Interviewer: The target is a DUF4240 domain-containing protein from Ohtaekwangia: MNVLKDLKENVFKVLEDQMALEDFERWLYSSEELQSLMNESVVLEAYTVNYNQRDAKYQLKKAIFKYFGEDEFLLWKVKSNLRDLIANGGNRDRVLNDFYCIGYDGYTFLCYIGYYIYRIEDTEYCGNNLEALLIELKRDCEILLEEIEKQEFENPGFRLNDYRPSDKLEFNPLEVTKKWWNFWR

The starting minibinder is: SLLEELERKAREAYFSSLTPAEVERAAEESAKKYIDPDEKGAELKIKLIMKAFMEKAEEWRNR

In silico complex, binder last:
């Protein structure tokens, strides 16, 4: 497993409050493999952040996103949130609202997942079968996640631009992520 | 970037014919520019940055 991939994922987890900043700092100080890669700019930047400051999370994002794109983070975030909804995690309302907001910002295919927040509210108010609705939500999330993962398999450079599950225009590959690694060489 | 600056300083140290002790002192000064000595983990971070500086200096020596 590539420890640089682990660094990226752990930063994403910190930004989404899935990993405490203190646990991330501890991981940095204990990872001999990552420390052996201090010649990589992204690694050096991660170690220079002052994790004792109030704005450390912001500084970490600013330092790391020079090397990883917002579109890469968005893709990771959407997949992580879909998995959380499928597992019926503890933050359904927050996650659904986030899908609604992301969909409103231009990723309209995510709105139908986000709209479940209103459908759930209506079901509770009108006394309809909530259990059936949650099963439907889980299935919709599973279908979307499977499609995203299929697209990533077929095109490692896949990103969530104007993707829509039922209306996707032909999407073809080409932005390999190693493009930004080559700046280090 | 920070790494590019470290590489430049390592190259300057080598071409200025610094002794090993002087290269180490330059590495420490460079690291302390970016690491607050009072922050948690400062000693480790300074050591790691110095190591990266010294490795780059060695790479330039071998060219």
């Amino acid at each position: 497993m590539n420890v640089l991939k682990d660094l990226k994922e752990n930063v994403f987890k910190v930004l989404e409050d899935q990993m405490a900043l203190e646990d991330f700092e501890r991981w940095l100080y204990s990872s001999e493999e990552l420390q052996s890669l201090m010649n990589e700019s992204v690694v050096l930047e991660a170690y220079t952040v002052n994790y004792n400051q109030r704005d450390a999370k912001y500084q970490l994002k600013k330092a790391i996103f020079k090397y990883f794109g917002e579109d890469e983070f968005l893709l990771w975030k959407v997949k992580s949130n879909l998995r959380d909804l499928i597992a019926n995690g503890g933050n359904r309302d927050r996650v659904l609202n986030d899908f609604y907001c992301i969909g409103y910002d231009g990723y309209t295919f995510l709105c139908y997942i986000g709209y479940y927040i209103y459908r759930i509210e209506d079901t509770e108010y009108c006394g309809n079968n909530l259990e059936a609705l949650l099963i439907e939500l889980k299935r919709d999330c599973e279908i979307l996640l499977e499609e995203i993962e299929k697209q990533e398999f077929e095109n490692p450079g896949f990103r969530l631009n104007d993707y829509r599950p039922s209306d996707k225009l032909e999407f073809n590959p080409l932005e390999v992520t190693k493009k930004w690694w080559n700046f280090w060489r | 970037s920070l790494l590019e600056e470290l590489e430049r300083k390592a190259r300057e140290a080598y071409f200025s014919s610094l002794t090993p002790a002087e290269v180490e002192r330059a590495a420490e000064e460079s690291a302390k520019k970016y690491i607050d000595p009072d922050e948690k983990g400062a000693e480790l971070k300074i050591k790691l940055i110095m190591k990266a500086f010294m490795e780059k200096a060695e790479e330039w020596r071998n060219r």

Designer: All structures and binding outcomes here are computed predictions, not laboratory measurements.

Interviewer: What do the binder replacements L3K, F15E and I35V do?

Designer: Computed binding goes up, and all three stay. In helix 1, L3 lies against the target's N39, S41 and L44; lysine keeps S41 and hydrogen-bonds to N39's backbone. Position 15 has no lasting contact either way, and loop residue 35 loses the target's T48. The credit can't be divided.

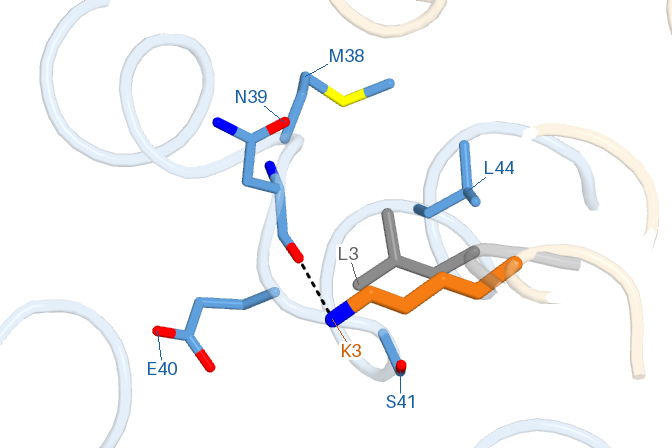
L3K near the target's N39, S41 and L44, with the old side chain gray, the new orange and target residues blue. Only one of the repeated predictions is pictured each time, with dashes for its possible hydrogen bonds; the description keeps to bonds found in a majority of the models.

Interviewer: Next comes D36E, in the loop.

Designer: It lowers computed binding and is dropped. Aspartate hydrogen-bonds to the target's N50, whereas glutamate only grazes it, perhaps being too long. The binder's K45 also loses a hydrogen bond to the target's Y47 backbone.

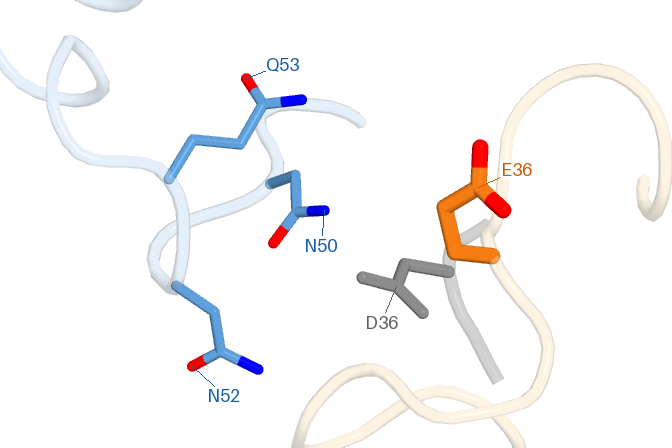
D36E beside the target's N50 and N52.

Interviewer: And E39Q with A52G?

Designer: Computed binding falls sharply, leaving no reliable pose, so neither stays. Loop residue E39 had touched the target's N50 and N52 and bonded to Y51's backbone; A52, in helix 3, had brushed M38. Glycine may loosen that helix, but either replacement could be responsible.

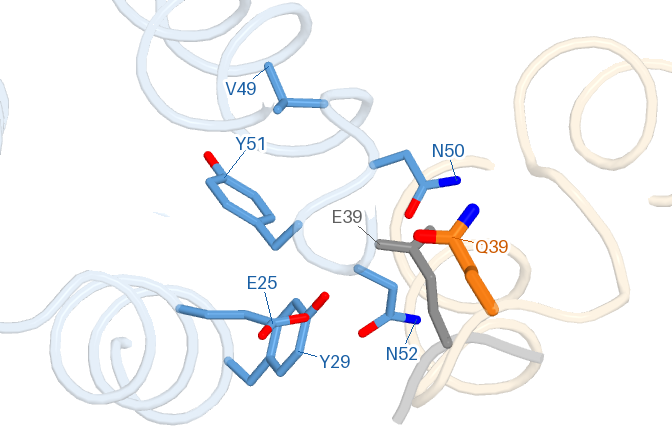
E39Q with the target's E25, N50, Y51 and N52.

Interviewer: What about G41V and I49M?

Designer: Computed binding drops steeply, and both are discarded. The model cannot place this variant confidently. Loop residue G41 had skimmed the target's Y29, and I49, in helix 3, had rested on T48. The loop may need glycine's flexibility, though that isn't tested separately.

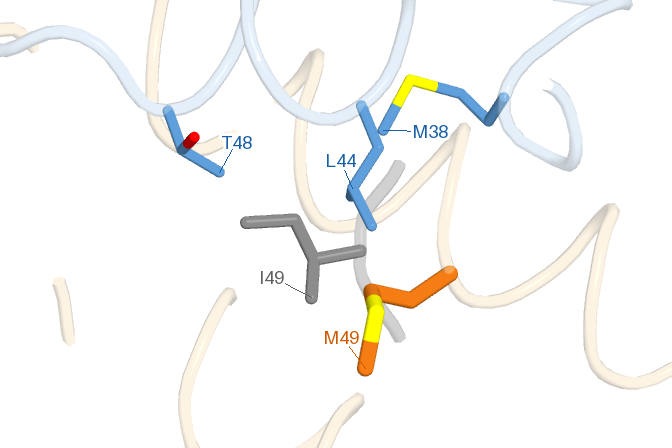
I49M, overlaid on the earlier pose, near the target's M38, L44 and T48.

Interviewer: How do L2I and K40R fare?

Designer: Computed binding rises, making this the best design so far. In helix 1, isoleucine keeps the target's L44 and T48 but loses E45. In the loop, K40 hardly reaches the target's E25 and Y29; arginine forms a salt bridge with E25, and its backbone hydrogen-bonds to Y29 and N52. That charge pairing plausibly helps, though I2 may contribute.

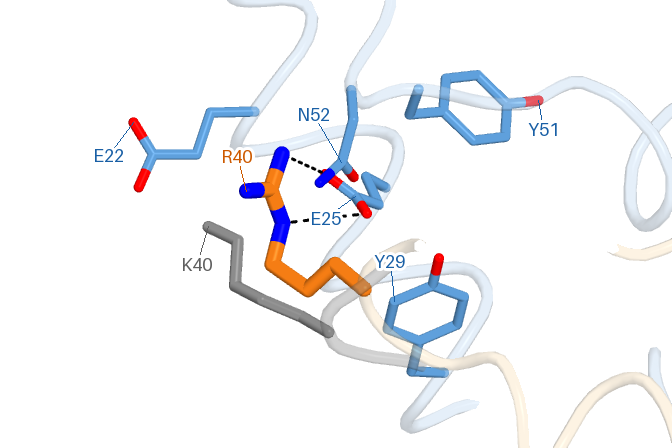
K40R with the target's E25, Y29 and N52.

Interviewer: What happens with E58D?

Designer: Computed binding holds about level, so E58 stays. Neither side chain at this helix 3 position makes lasting contact with the target.

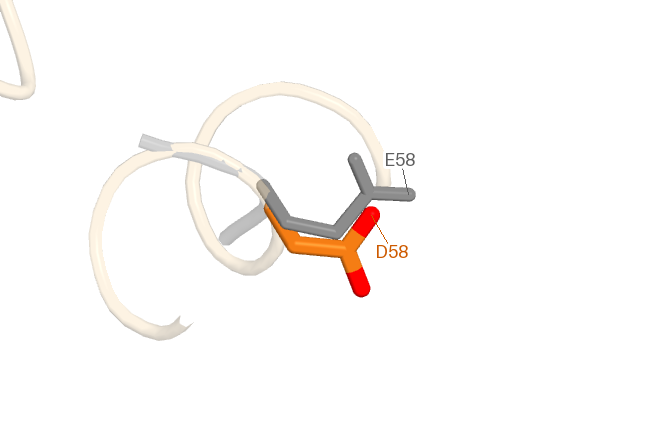
E58D, with no target residue near enough to draw.

Interviewer: The next round combines Y34N, D36Y and R40L.

Designer: Computed binding goes far down, and none is kept. Position 34, in helix 2, only brushes the target's T48 either way, while the new Y36 leans on N50. Leucine at 40 touches the target's E25 and Y29 but cannot form the salt bridge, a likely part of the loss.

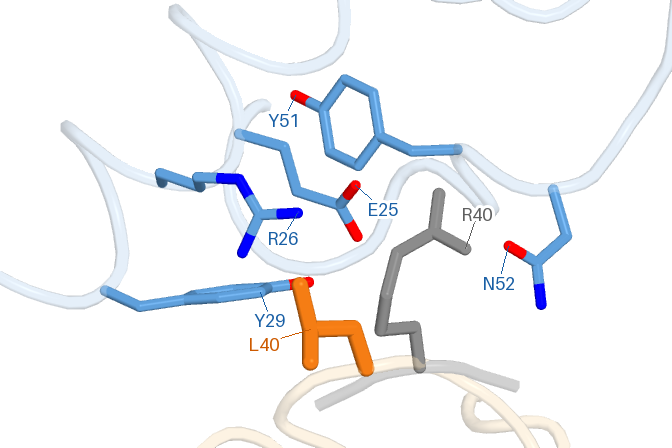
R40L near the target's E25, Y29 and N52.

Interviewer: And E39K, R40Q and K45N?

Designer: They bring a large fall in computed binding and are set aside. No dependable pose remains. Besides changing two loop charges, they remove K45 from helix 3, where it lies against the target's Y29 and Y47 and hydrogen-bonds to the backbones of Y47 and V49. Asparagine is probably too short for that.

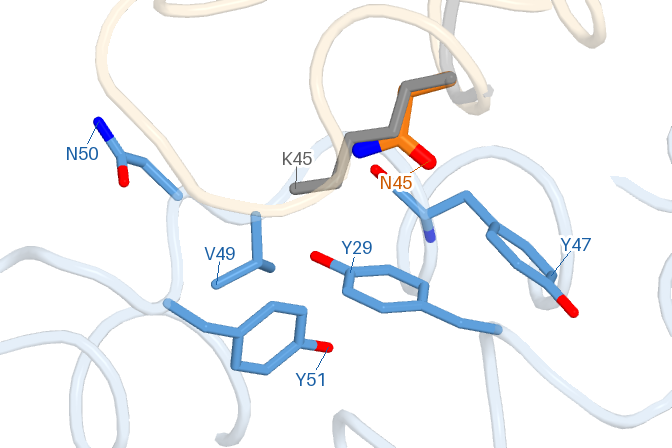
K45N, overlaid on the earlier pose, with the target's Y29, Y47 and V49.

Interviewer: What about E39R, K45R and L48I?

Designer: Computed binding plunges, with no trustworthy pose, so these go too. E39 had touched the target's N50, and L48, in helix 3, had nestled against Q35, M38 and Y47. Arginine keeps K45's charge and isoleucine keeps L48's hydrophobicity, so shape may matter, but the reversed charge at 39 could also explain it.

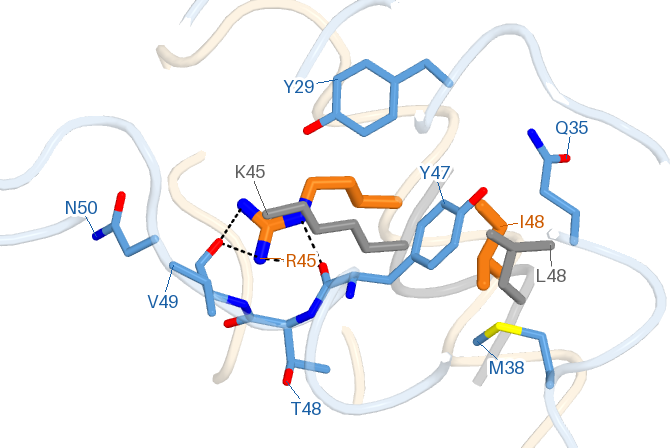
K45R and L48I among the target's Y29, Q35, M38 and Y47.

Interviewer: What does R40P do alone?

Designer: Computed binding goes down, so arginine stays. Proline retains the backbone hydrogen bond to the target's Y29 and still touches N52, but loses the bond to N52 and the E25 salt bridge. This suggests arginine itself contributes.

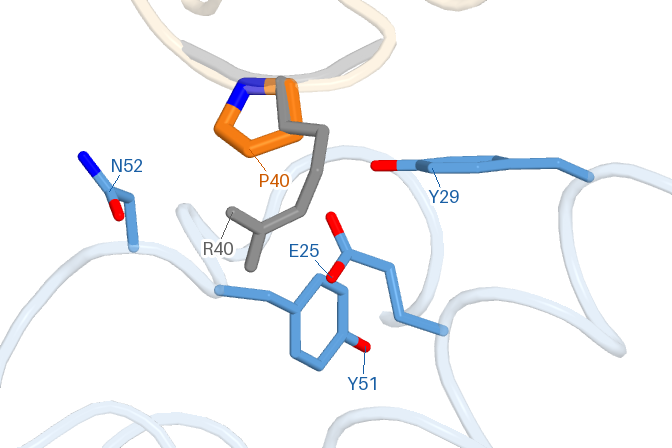
R40P beside the target's E25, Y29 and N52.

Interviewer: Next are K3L, L6F and E39D.

Designer: Computed binding barely moves, and they aren't adopted. Leucine at 3 trades a hydrogen bond for broader packing on the target's N39, E40, S41 and L44. Also in helix 1, phenylalanine at 6 weakens contact with the target's L44, while D39 keeps N50 but nears the like-charged E25. The binder's D36 and D38 gain hydrogen bonds to N50 as R40's backbone loses its own, so gains and losses may cancel.

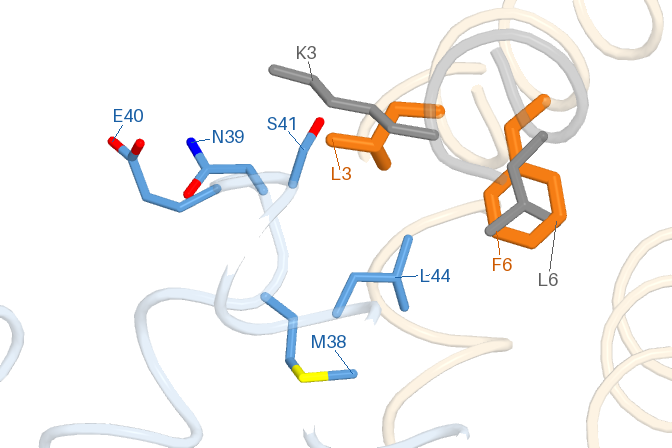
K3L and L6F near the target's N39, S41 and L44.

Interviewer: And L6F and E39D with R40E?

Designer: Computed binding drops heavily, and all are rejected. F6 loses the target's L44. D39 hydrogen-bonds to the target's Y29 but sits near E25, and glutamate at 40 loses the salt bridge and backbone bonds. Since the other two replacements were tolerated alongside K3L, the charge reversal is the likeliest cause.

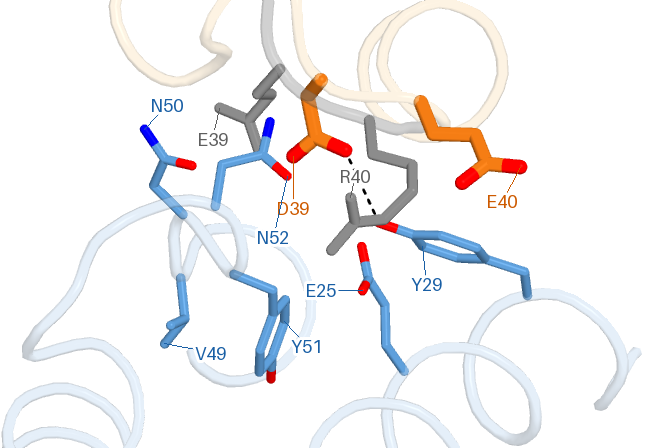
E39D and R40E with the target's E25, Y29 and N52.

Interviewer: How about E7K, E39A and I49T?

Designer: Computed binding is much lower, with no convincing pose, so none is retained. E7, in helix 1, had no stable contact, E39 touched the target's N50, and I49 only grazed M38, L44 and T48. Those modest contacts don't explain so large a loss.

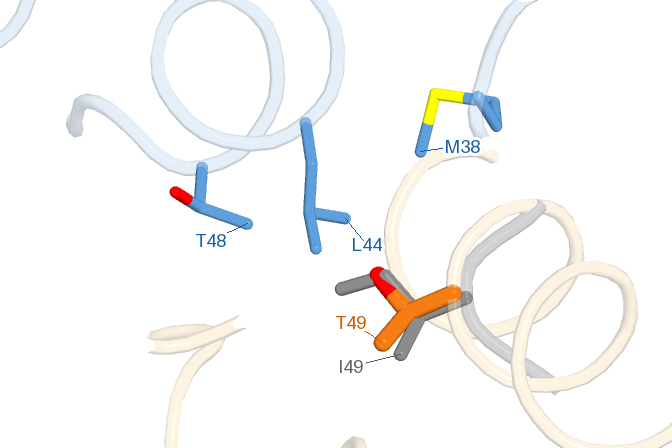
I49T near the target's M38, L44 and T48.

Interviewer: What does A52V do?

Designer: It raises computed binding and joins the best design so far. Alanine scarcely reaches the target's M38, while valine settles against it, probably giving a snugger hydrophobic fit. Further along helix 3, E55 gains a hydrogen bond to the target's N39.

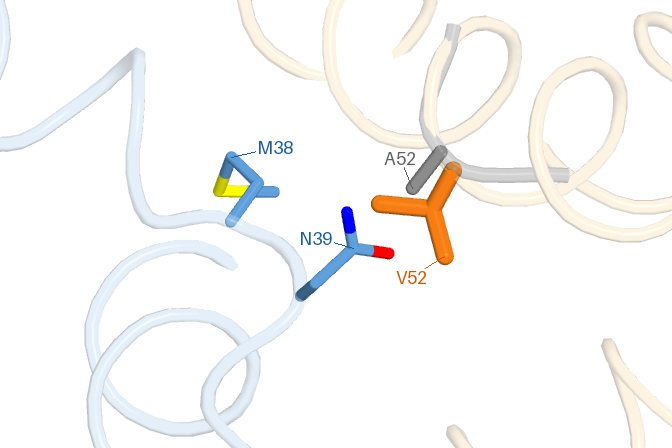
A52V beside the target's M38 and N39.

Interviewer: And K3R, D38F and E55L?

Designer: Computed binding is essentially unchanged, so they aren't carried forward. Arginine preserves the bond to the target's N39 backbone and adds contact with S41. Loop position 38 just brushes the target's N52 either way. L55 swaps its hydrogen bond to N39 for packing, while the binder's K56 gains one, perhaps compensating.

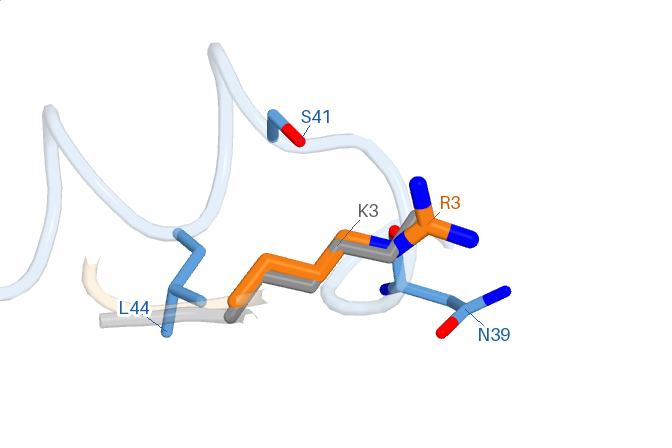
K3R with the target's N39, S41 and L44.

Interviewer: What about Y34D, E39K and R40Q?

Designer: Computed binding tumbles, and they are dropped. No pose is reliable. Y34 had only slight contact with the target's T48 and E39 touched N50, while R40 supplied the E25 salt bridge, which neutral glutamine cannot form. That loss is a plausible contributor.

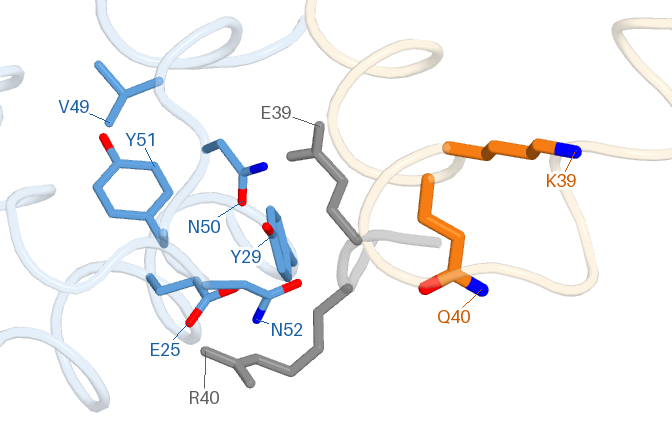
R40Q and E39K, overlaid on the earlier pose, near the target's E25, N50 and N52.

Interviewer: Which design comes out best overall?

Designer: The one carrying L2I, L3K, F15E, I35V, K40R and A52V. Its computed binding is far above the start's, with a confidently predicted interface: SIKEELERKAREAYESSLTPAEVERAAEESAKKYVDPDERGAELKIKLIMKVFMEKAEEWRNR

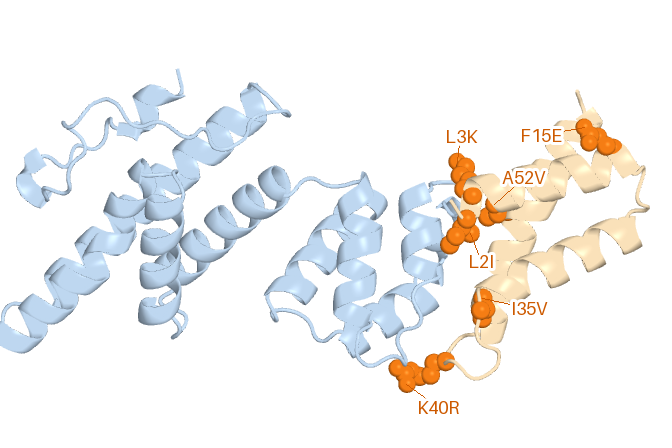
The final complex, with the target pale blue, the binder pale orange and changed side chains as orange spheres.

Interviewer: What does this target want from a binder?

Designer: The predictions favor arginine at binder position 40, paired with the target's E25, and valine at 52 against M38. They retain K45 for the target's Y47 and V49 backbones, and hydrophobic residues at 44, 48 and 49 against Y29, the M38 and Y47 patch, and T48. The binder's I2 and L6 cover the target's L44, while positions 3 and 55, facing N39, appear more flexible in what they accept.

The predictions argue against removing the positive charge at 40 or lengthening D36. Losing the acid at 39, which touches the target's N50, or changing G41, K45, L48 or I49 also looks risky, although those replacements only appear in combinations.